The binder covers a long loop on its target, a 4,5-dioxygenase from Pseudomonadota, along with neighbouring helix and strand residues. This surface mixes arginines and other polar groups with aromatic and aliphatic side chains. All structures and outcomes here are computed predictions, not measurements.

Target sequence: MIPADPARRSGESPAVESWHAHVYFDAATRDAAWALRERIVATFGAAMQMGRFHERPVGPHPRWSYQVAFKPEEFARIATWLALHHDGLDVFLHPNTGDALTDHRDRAIWIGRSHVLDLAVLGG

Starting antibody Fv: VH: EVQLVQSGAEVKKPGSSVKVSCKASGYTFSSYYISWVRQAPGQGLEWMGEIEPKYGLTYYAQKFQGRVTITADESTSTAYMELSSLRSEDTAVYYCARSRIETPVLDYWGQGTLVTVSS VL: NFMLTQPHSVSESPGKTVTISCTRSSGSFLIHPLQWYQQRPGSAPTTVIYRNDERPSGVPDRFSGSIDSSSNSASLTISGLKTEDEADYYCQSTDDYGYLIVFGGGTKLTVL

The predicted pose of the binder on its target:
């Protein structure tokens, strides 16, 4: 059970500890998604952490995906690069503030088309 | 606290099968993978395979492909590893371990289950 | 497929610093981050380093991890060695997709 958090009141902004960008794909775009993954690693190296290449939906994500995790100081560079080079793949970005449900539901940034998340798996 | 509690030691004859259980508690079972790792006496760690409990997707090391079956029961928060056609070289301690979804870190381990295969 | 190669054993005196290496035969630790596990005799392994250089809470800060991209190797460094650090240490990583988990052969650390 998570107690009510008064610091989450409307007058205060939570700290952003990190960002995740999820590159969405499917069987038809698998090769394009892998190629983009290789370019992300080559471009950013140690400035981010690359997650598993999921060839099925995982967590709240309704598509196949992989995660790129990075610190807030990298946001401008990485988000700008993804906006220019996502190669037609949809990208879901969200901050990590300690409130996963709110971060995915209310703080989503989409490059390309948006998707409906499975928020039930995020629990309170 | 996170706990993985395994079933007790087993003594098996060559050619038979063994099924080891791993009951998880202290976390949301479907939010992590379960890996199985074995260790023969005096030897190193050897990864056997893992399962994603929500969808039942399994990955097996090539060495065990065809002999190992990993399953999970979300209603009881329990994973199972079954190894068939047992041989004496399968004598080992068998561990289950919780694995993170994005980086396969084995962050919590069961206590181990000794399986002895002898005639 | 790839391998993780560790020395079979290392030894050092209490209070000193030891480094245990792990070399990846192909691929990069930037894509395939590496974990270090400690296993004391008769016990299950425990994580001492994850994602190349991060320490779980409760692990002493005298444990540190690093990687060297030019030699495709990783190092576990233990400073201020204590007799309780005597254990087997395993490195672990994955293939490019994150599907296959591979352990190094293990390193026995003796503290004399």
């Amino acid at each position: 059970m998570i107690p009510a958090d008064p610091a989450r009141r409307s007058g205060e902004s939570p700290a952003v500890e990190s960002w995740h960008a999820h590159v969405y794909f499917d069987a038809a775009t698998r090769d394009a998604a892998w190629a983009l993954r290789e370019r992300i690693v080559a471009t950013f190296g140690a400035a981010m952490q690359m997650g598993r290449f999921h060839e099925r939906p995982v967590g709240p994500h309704p598509r196949w995906s992989y995660q790129v995790a990075f610190k807030p100081e990298e946001f401008a560079r990485i988000a700008t690069w993804l906006a220019l080079h996502h190669d037609g793949l949809d990208v879901f970005l969200h901050p990590n503030t300690g409130d996963a449900l709110t971060d995915h539901r209310d703080r989503a940034i989409w490059i390309g088309r948006s998707h409906v998340l499975d928020l039930a798996v995020l629990g309170g | 606290e996170v706990q993985l509690v395994q079933s007790g030691a087993e003594v098996k004859k060559p050619g038979s099968s063994v099924k080891v259980s791993c009951k998880a508690s202290g976390y949301t079972f479907s939010s992590y993978y379960i890996s199985w790792v074995r260790q023969a006496p005096g030897q190193g760690l050897e990864w056997m395979g893992e399962i994603e409990p929500k969808y039942g997707l399994t990955y097996y090391a090539q060495k065990f492909q065809g002999r190992v079956t990993i399953t999970a029961d979300e209603s009881t928060s329990t994973a199972y590893m079954e190894l068939s056609s047992l041989r004496s070289e399968d004598t080992a301690v068998y561990y289950c371990a919780r694995s993170r979804i994005e980086t396969p870190v084995l962050d919590y381990w069961g206590q181990g289950t000794l399986v002895t295969v002898s005639s | 497929n790839f391998m993780l190669t560790q020395p079979h054993s290392v030894s050092e005196s209490p209070g000193k610093t030891v480094t245990i290496s792990c070399t990846r035969s192909s691929g990069s630790f930037l894509i395939h981050p590496l974990q270090w596990y400690q296993q004391r005799p008769g016990s299950a392994p425990t994580t001492v380093i994850y994602r190349n250089d991060e320490r779980p809470s409760g692990v002493p800060d005298r444990f540190s991890g690093s990687i060297d991209s030019s030699s495709n190797s990783a190092s576990l460094t233990i400073s201020g060695l204590k007799t309780e650090d005597e254990a087997d240490y395993y490195c672990q990583s994955t293939d490019d997709y994150g599907y296959l988990i591979v352990f190094g052969g293990g390193t026995k650390l003796t503290v004399l």

Binder residues take the prefix H: (heavy chain) or L: (light chain), and target residues have none. Numbering is sequential along each chain rather than following an antibody scheme. Each design builds on the current lead, initially the starting Fv.

## H:I101→S + H:E102→D

The H:I101→S + H:E102→D design is predicted to fall far short of the current lead in binding. In the lead, both CDR-H3 residues hydrogen-bond to R52 through their backbones, and H:E102 also bonds to H54 and lies against Q67. The mutant cannot be placed reliably, so its contacts are unknown, and neither mutation can be blamed alone.

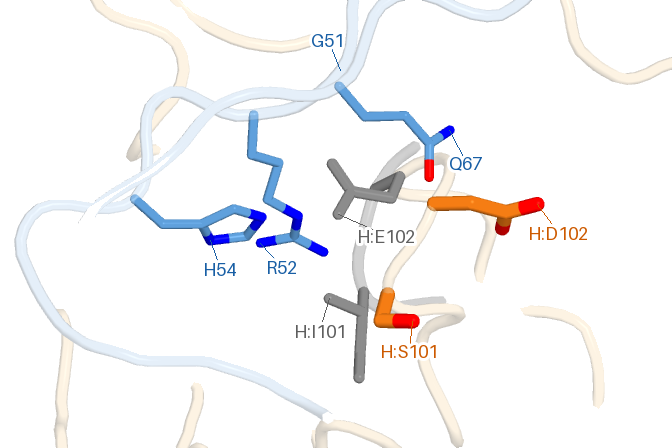
H:I101→S + H:E102→D laid onto the earlier pose, with old side chains gray, new ones orange, and target residues G51, R52, H54 and Q67 blue. Each close-up shows one of several predicted models, with close polar atoms joined by dashes; a bond that most other predictions lack is treated as absent in the text.

## L:Y97→L

Should the binder carry L:Y97→L, its affinity is expected to fall. This CDR-L3 tyrosine rests against W34 and F53, pairs backbones with F53 and hydrogen-bonds to R30. Leucine's shorter reach or lack of a polar tip may matter, but there is no dependable pose to confirm either.

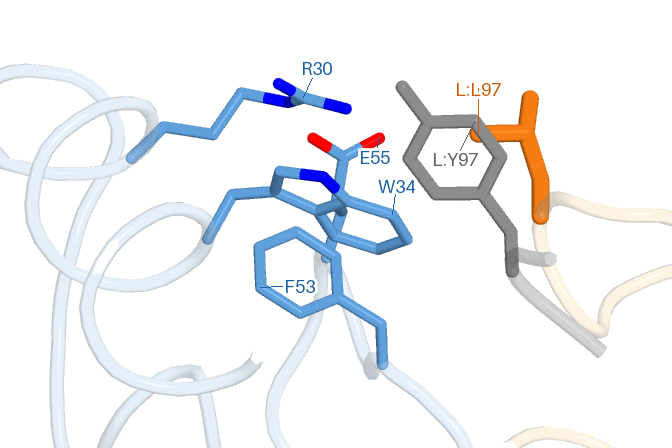
L:Y97→L beside target residues R30, W34, F53 and E55.

## L:N52→R

Versus the current lead, the L:N52→R design is predicted to be the stronger binder, and it becomes the lead. The CDR-L2 asparagine has no lasting contact, whereas arginine reaches A46 and hydrogen-bonds to Q49 and the M48 backbone. Its length and hydrogen-bond donors likely supply a new anchor. Elsewhere, L:Y99 trades E55 for R52 and H54, H:K54 loses its salt bridge to D118, and H:P104 leaves the target's R52.

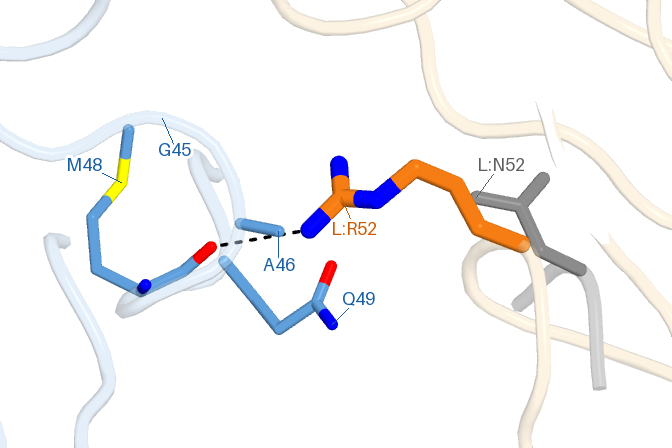
L:N52→R beside target residues G45, A46, M48 and Q49.

## L:D96→L

The L:D96→L design is modelled to bind far worse. Leucine keeps this CDR-L3 position's backbone bond to R37 but loses contact with W34, and L:Y99 lets go of R52 and H54. Aspartate may help shape the loop, and its charge plausibly suits the nearby R37.

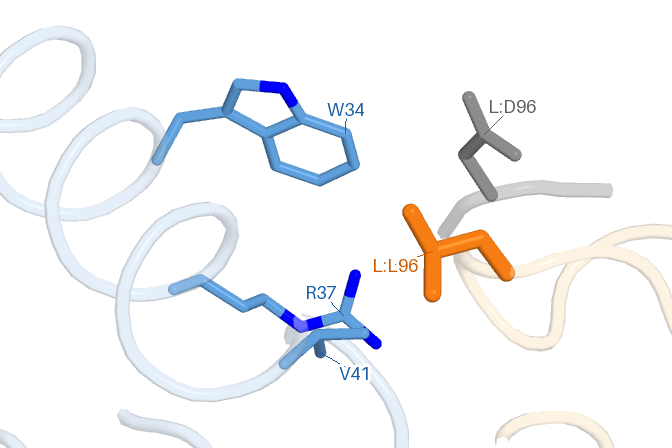
L:D96→L beside target residues W34, R37 and V41.

## H:S99→D + L:R52→L

In predicted binding, H:S99→D + L:R52→L underperforms the current lead. In CDR-H3, aspartate turns serine's hydrogen bond to the target's R52 into a salt bridge. In CDR-L2, leucine gives up A46, M48 and Q49. The lost anchor probably outweighs any benefit from the charge pair, though the two effects are not separated.

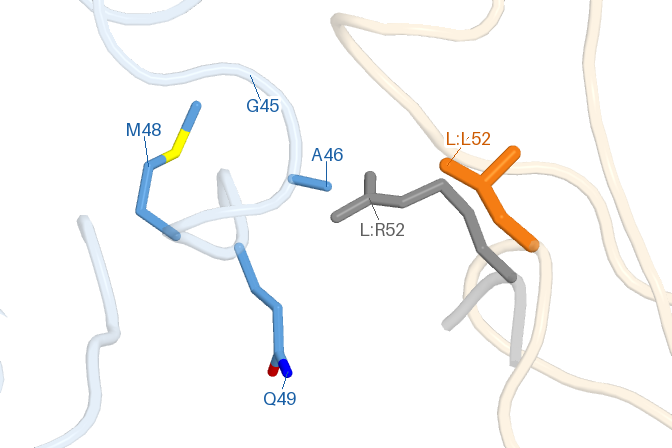
L:R52→L beside target residues G45, A46, M48 and Q49.

## H:Y55→W

Should the binder carry H:Y55→W, its affinity is expected to hold steady. The CDR-H2 tyrosine only grazes P57, while tryptophan leans on R56. The larger ring brings no evident advantage, so tyrosine stays.

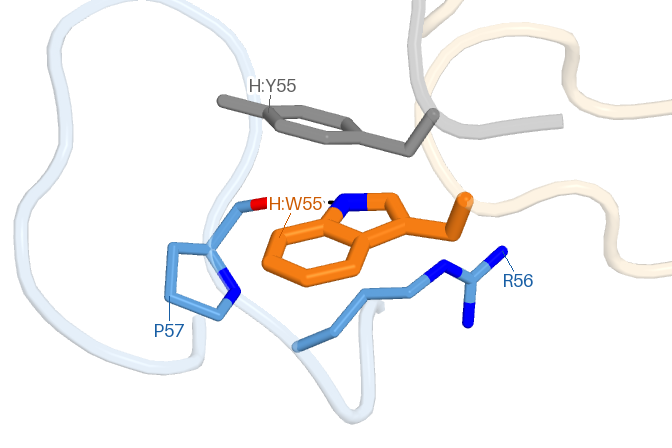
H:Y55→W beside target residues R56 and P57.

## H:E102→W + L:Y97→L

Versus the current lead, H:E102→W + L:Y97→L is predicted to be much the weaker binder. Tryptophan spreads across H22, H54, V58, S65, Y66 and Q67 but lacks glutamate's side-chain hydrogen bonds to R52 and H54. Leucine holds W34 and F53 without bonding to R30, and L:Y99 loses R52 and H54. Extra bulk seems not to repay these losses, but leucine is already unfavorable alone, so tryptophan's share is unclear.

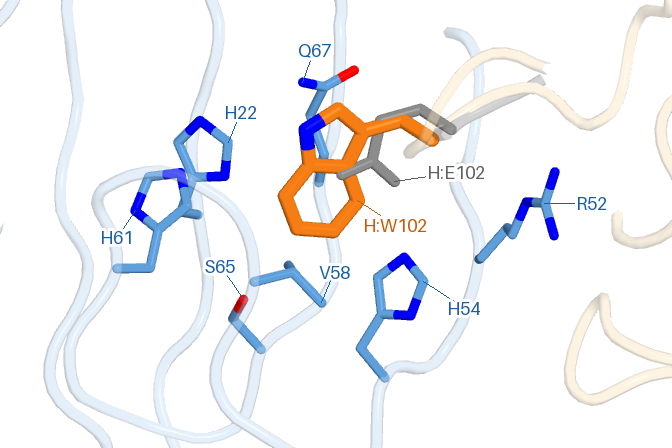
H:E102→W among target residues H22, R52, H54, V58, H61, S65 and Q67.

## H:E52→D

The H:E52→D design is computed to bind about as well as the current lead and is not kept. Both acids form a salt bridge from CDR-H2 to R56, which appears to tolerate the shorter side chain.

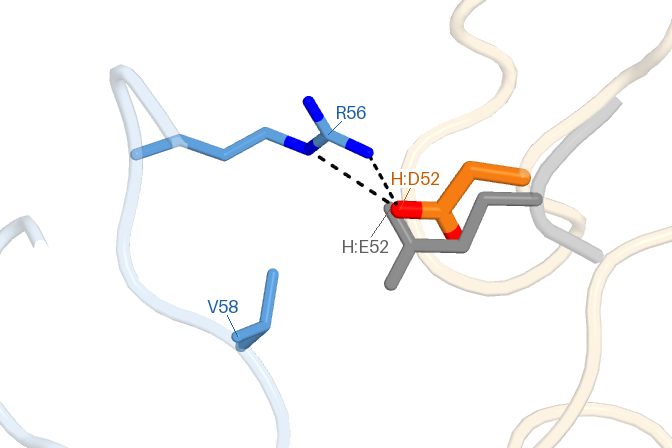
H:E52→D beside target residues R56 and V58.

## L:G98→E

The L:G98→E design's predicted binding trails the current lead's by a wide margin. Glycine's backbone bonds to R52, while glutamate finds no stable partner. Nearby, L:D96 loses its bond to R37 and L:Y97 comes away from F53. CDR-L3 may depend on glycine's small size or backbone flexibility to hold its shape.

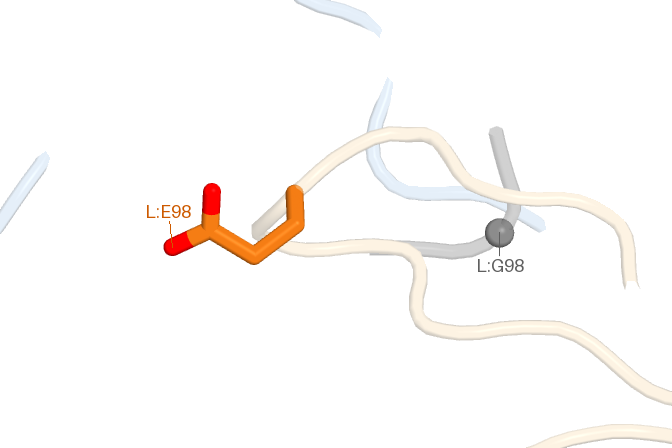
L:G98→E with the old binder laid onto the new pose, and no target residue close enough to draw.

## H:I101→D + L:G98→W

Should the binder carry H:I101→D + L:G98→W, its affinity is expected to drop sharply. Both original residues bond to R52 through their backbones, and the mutant's placement is too uncertain to read. A bulky ring in place of glycine could distort CDR-L3, but exchanging a hydrophobic CDR-H3 residue for an acid could also contribute.

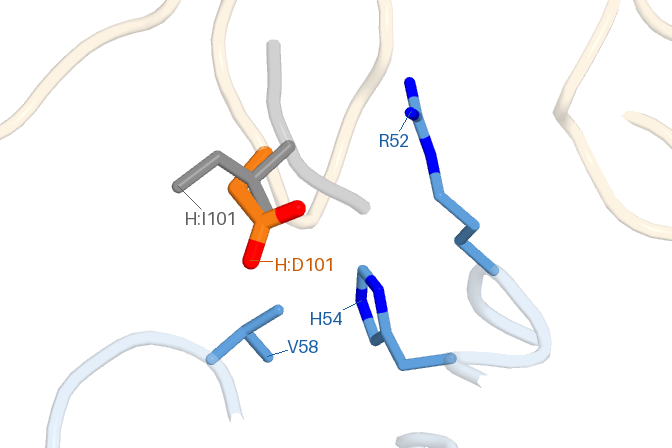
H:I101→D beside target residues R52, H54 and V58.

## L:Y97→R

Versus the current lead, L:Y97→R is predicted to be the stronger binder and is carried forward. Arginine keeps the packing against W34 and F53 and the backbone pairing with F53, while the bond to R30 disappears. Its flat, charged tip may interact favorably with the aromatic rings in a way leucine cannot, although the contacts alone do not explain the gain.

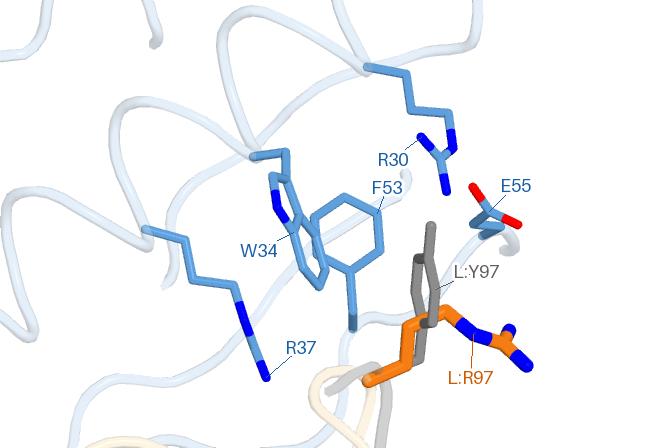
L:Y97→R beside target residues R30, W34, R37, F53 and E55.

## L:R52→S

The L:R52→S design is modelled to bind far worse. The hydrogen bonds to M48 and Q49 vanish, as does the backbone bond from neighbouring L:R51 to Q49. Like asparagine and leucine, serine makes no persistent contact here, suggesting that the position needs both reach and hydrogen-bond donors.

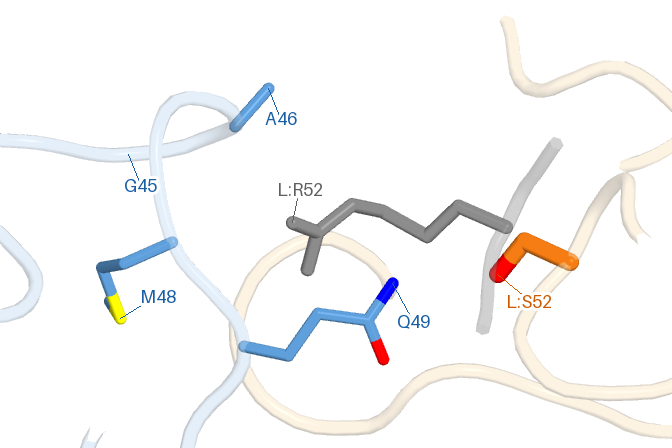
L:R52→S beside target residues G45, A46, M48 and Q49.

## H:E52→F + H:E102→D

In predicted binding, H:E52→F + H:E102→D outperforms the current lead and replaces it. Phenylalanine exchanges the R56 salt bridge for hydrophobic contact with V58. Aspartate keeps the backbone pairing with R52 and the hydrogen bond to H54, loses the side-chain bond to R52 and gains one to Q67. L:Y99 also picks up F53.

Either mutation could drive the gain. Aspartate's acceptability here hints that serine is the problem in H:I101→S + H:E102→D, though the surrounding sequence differs.

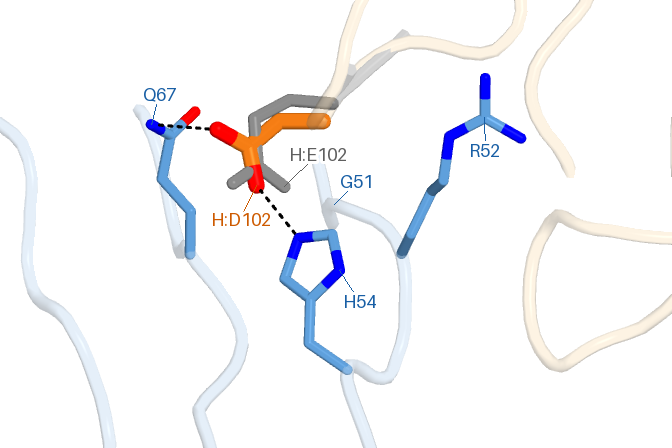
H:E102→D beside target residues G51, R52, H54 and Q67.

## H:S99→Q

Should the binder carry H:S99→Q, its affinity is expected to decline. Glutamine hydrogen-bonds to R52 as serine does, but L:R97 no longer rests against F53. The longer side chain may shift the fit around the target's loop.

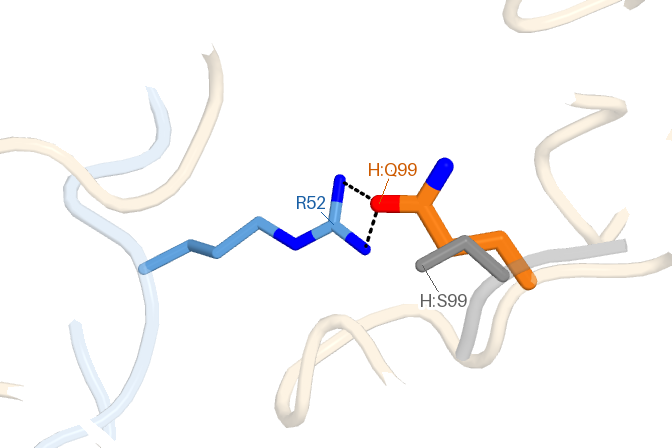
H:S99→Q beside target residue R52.

## L:L34→V

Versus the current lead, L:L34→V is predicted to be the weaker binder. Neither residue at this CDR-L1 position consistently touches the target, and L:R52 even regains A46, so the contacts leave the loss unexplained. Leucine may support the binding loops from within the Fv.

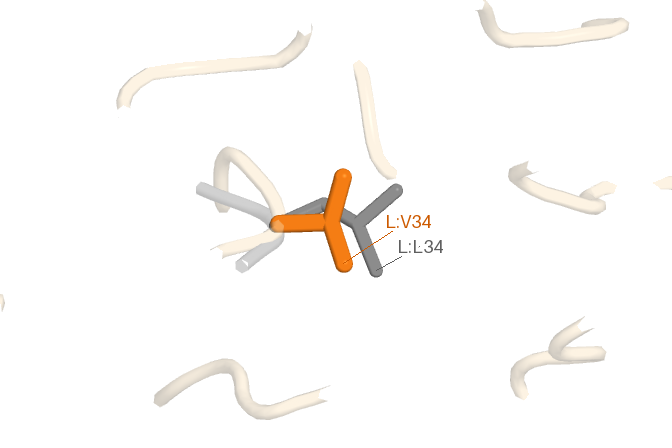
L:L34→V, with no target residue close enough to draw.

## The resulting design

The best design overall carries H:E52→F + H:E102→D + L:N52→R + L:Y97→R. It is predicted to bind far better than the starting Fv, with a confidently modelled interface.

Final sequence: VH: EVQLVQSGAEVKKPGSSVKVSCKASGYTFSSYYISWVRQAPGQGLEWMGEIFPKYGLTYYAQKFQGRVTITADESTSTAYMELSSLRSEDTAVYYCARSRIDTPVLDYWGQGTLVTVSS VL: NFMLTQPHSVSESPGKTVTISCTRSSGSFLIHPLQWYQQRPGSAPTTVIYRRDERPSGVPDRFSGSIDSSSNSASLTISGLKTEDEADYYCQSTDDRGYLIVFGGGTKLTVL

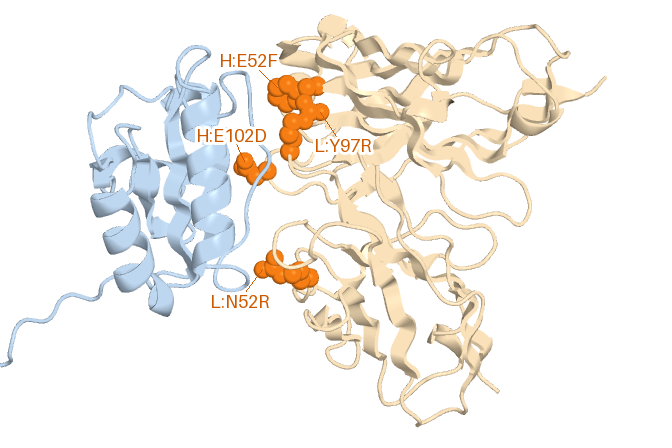
The whole final complex, with the target pale blue, the binder pale orange and side chains that differ from the start as orange spheres.

## What this target wants

The predictions favor a binder that surrounds the target's R52 with an acid at H:E50, an aromatic ring at H:Y33, a small polar side chain at H:S99, and backbone bonds from CDR-H3 and L:G98. They also favor arginine at two sites: L:R52, which reaches M48 and Q49, and L:R97, which lies against W34 and F53. A hydrophobic H:F52 against V58 and a short, acidic H:D102 bonding to H54 and Q67 are favored as a pair.

The same predictions argue for keeping L:D96, L:G98, L:L34 and, less certainly, H:I101. They disfavor shortening L:R52, replacing H:S99 with glutamine, and putting leucine in place of L:D96 or L:R97. Extra aromatic bulk at H:Y55 or H:D102 shows no predicted benefit in these designs, even where it touches more of the target.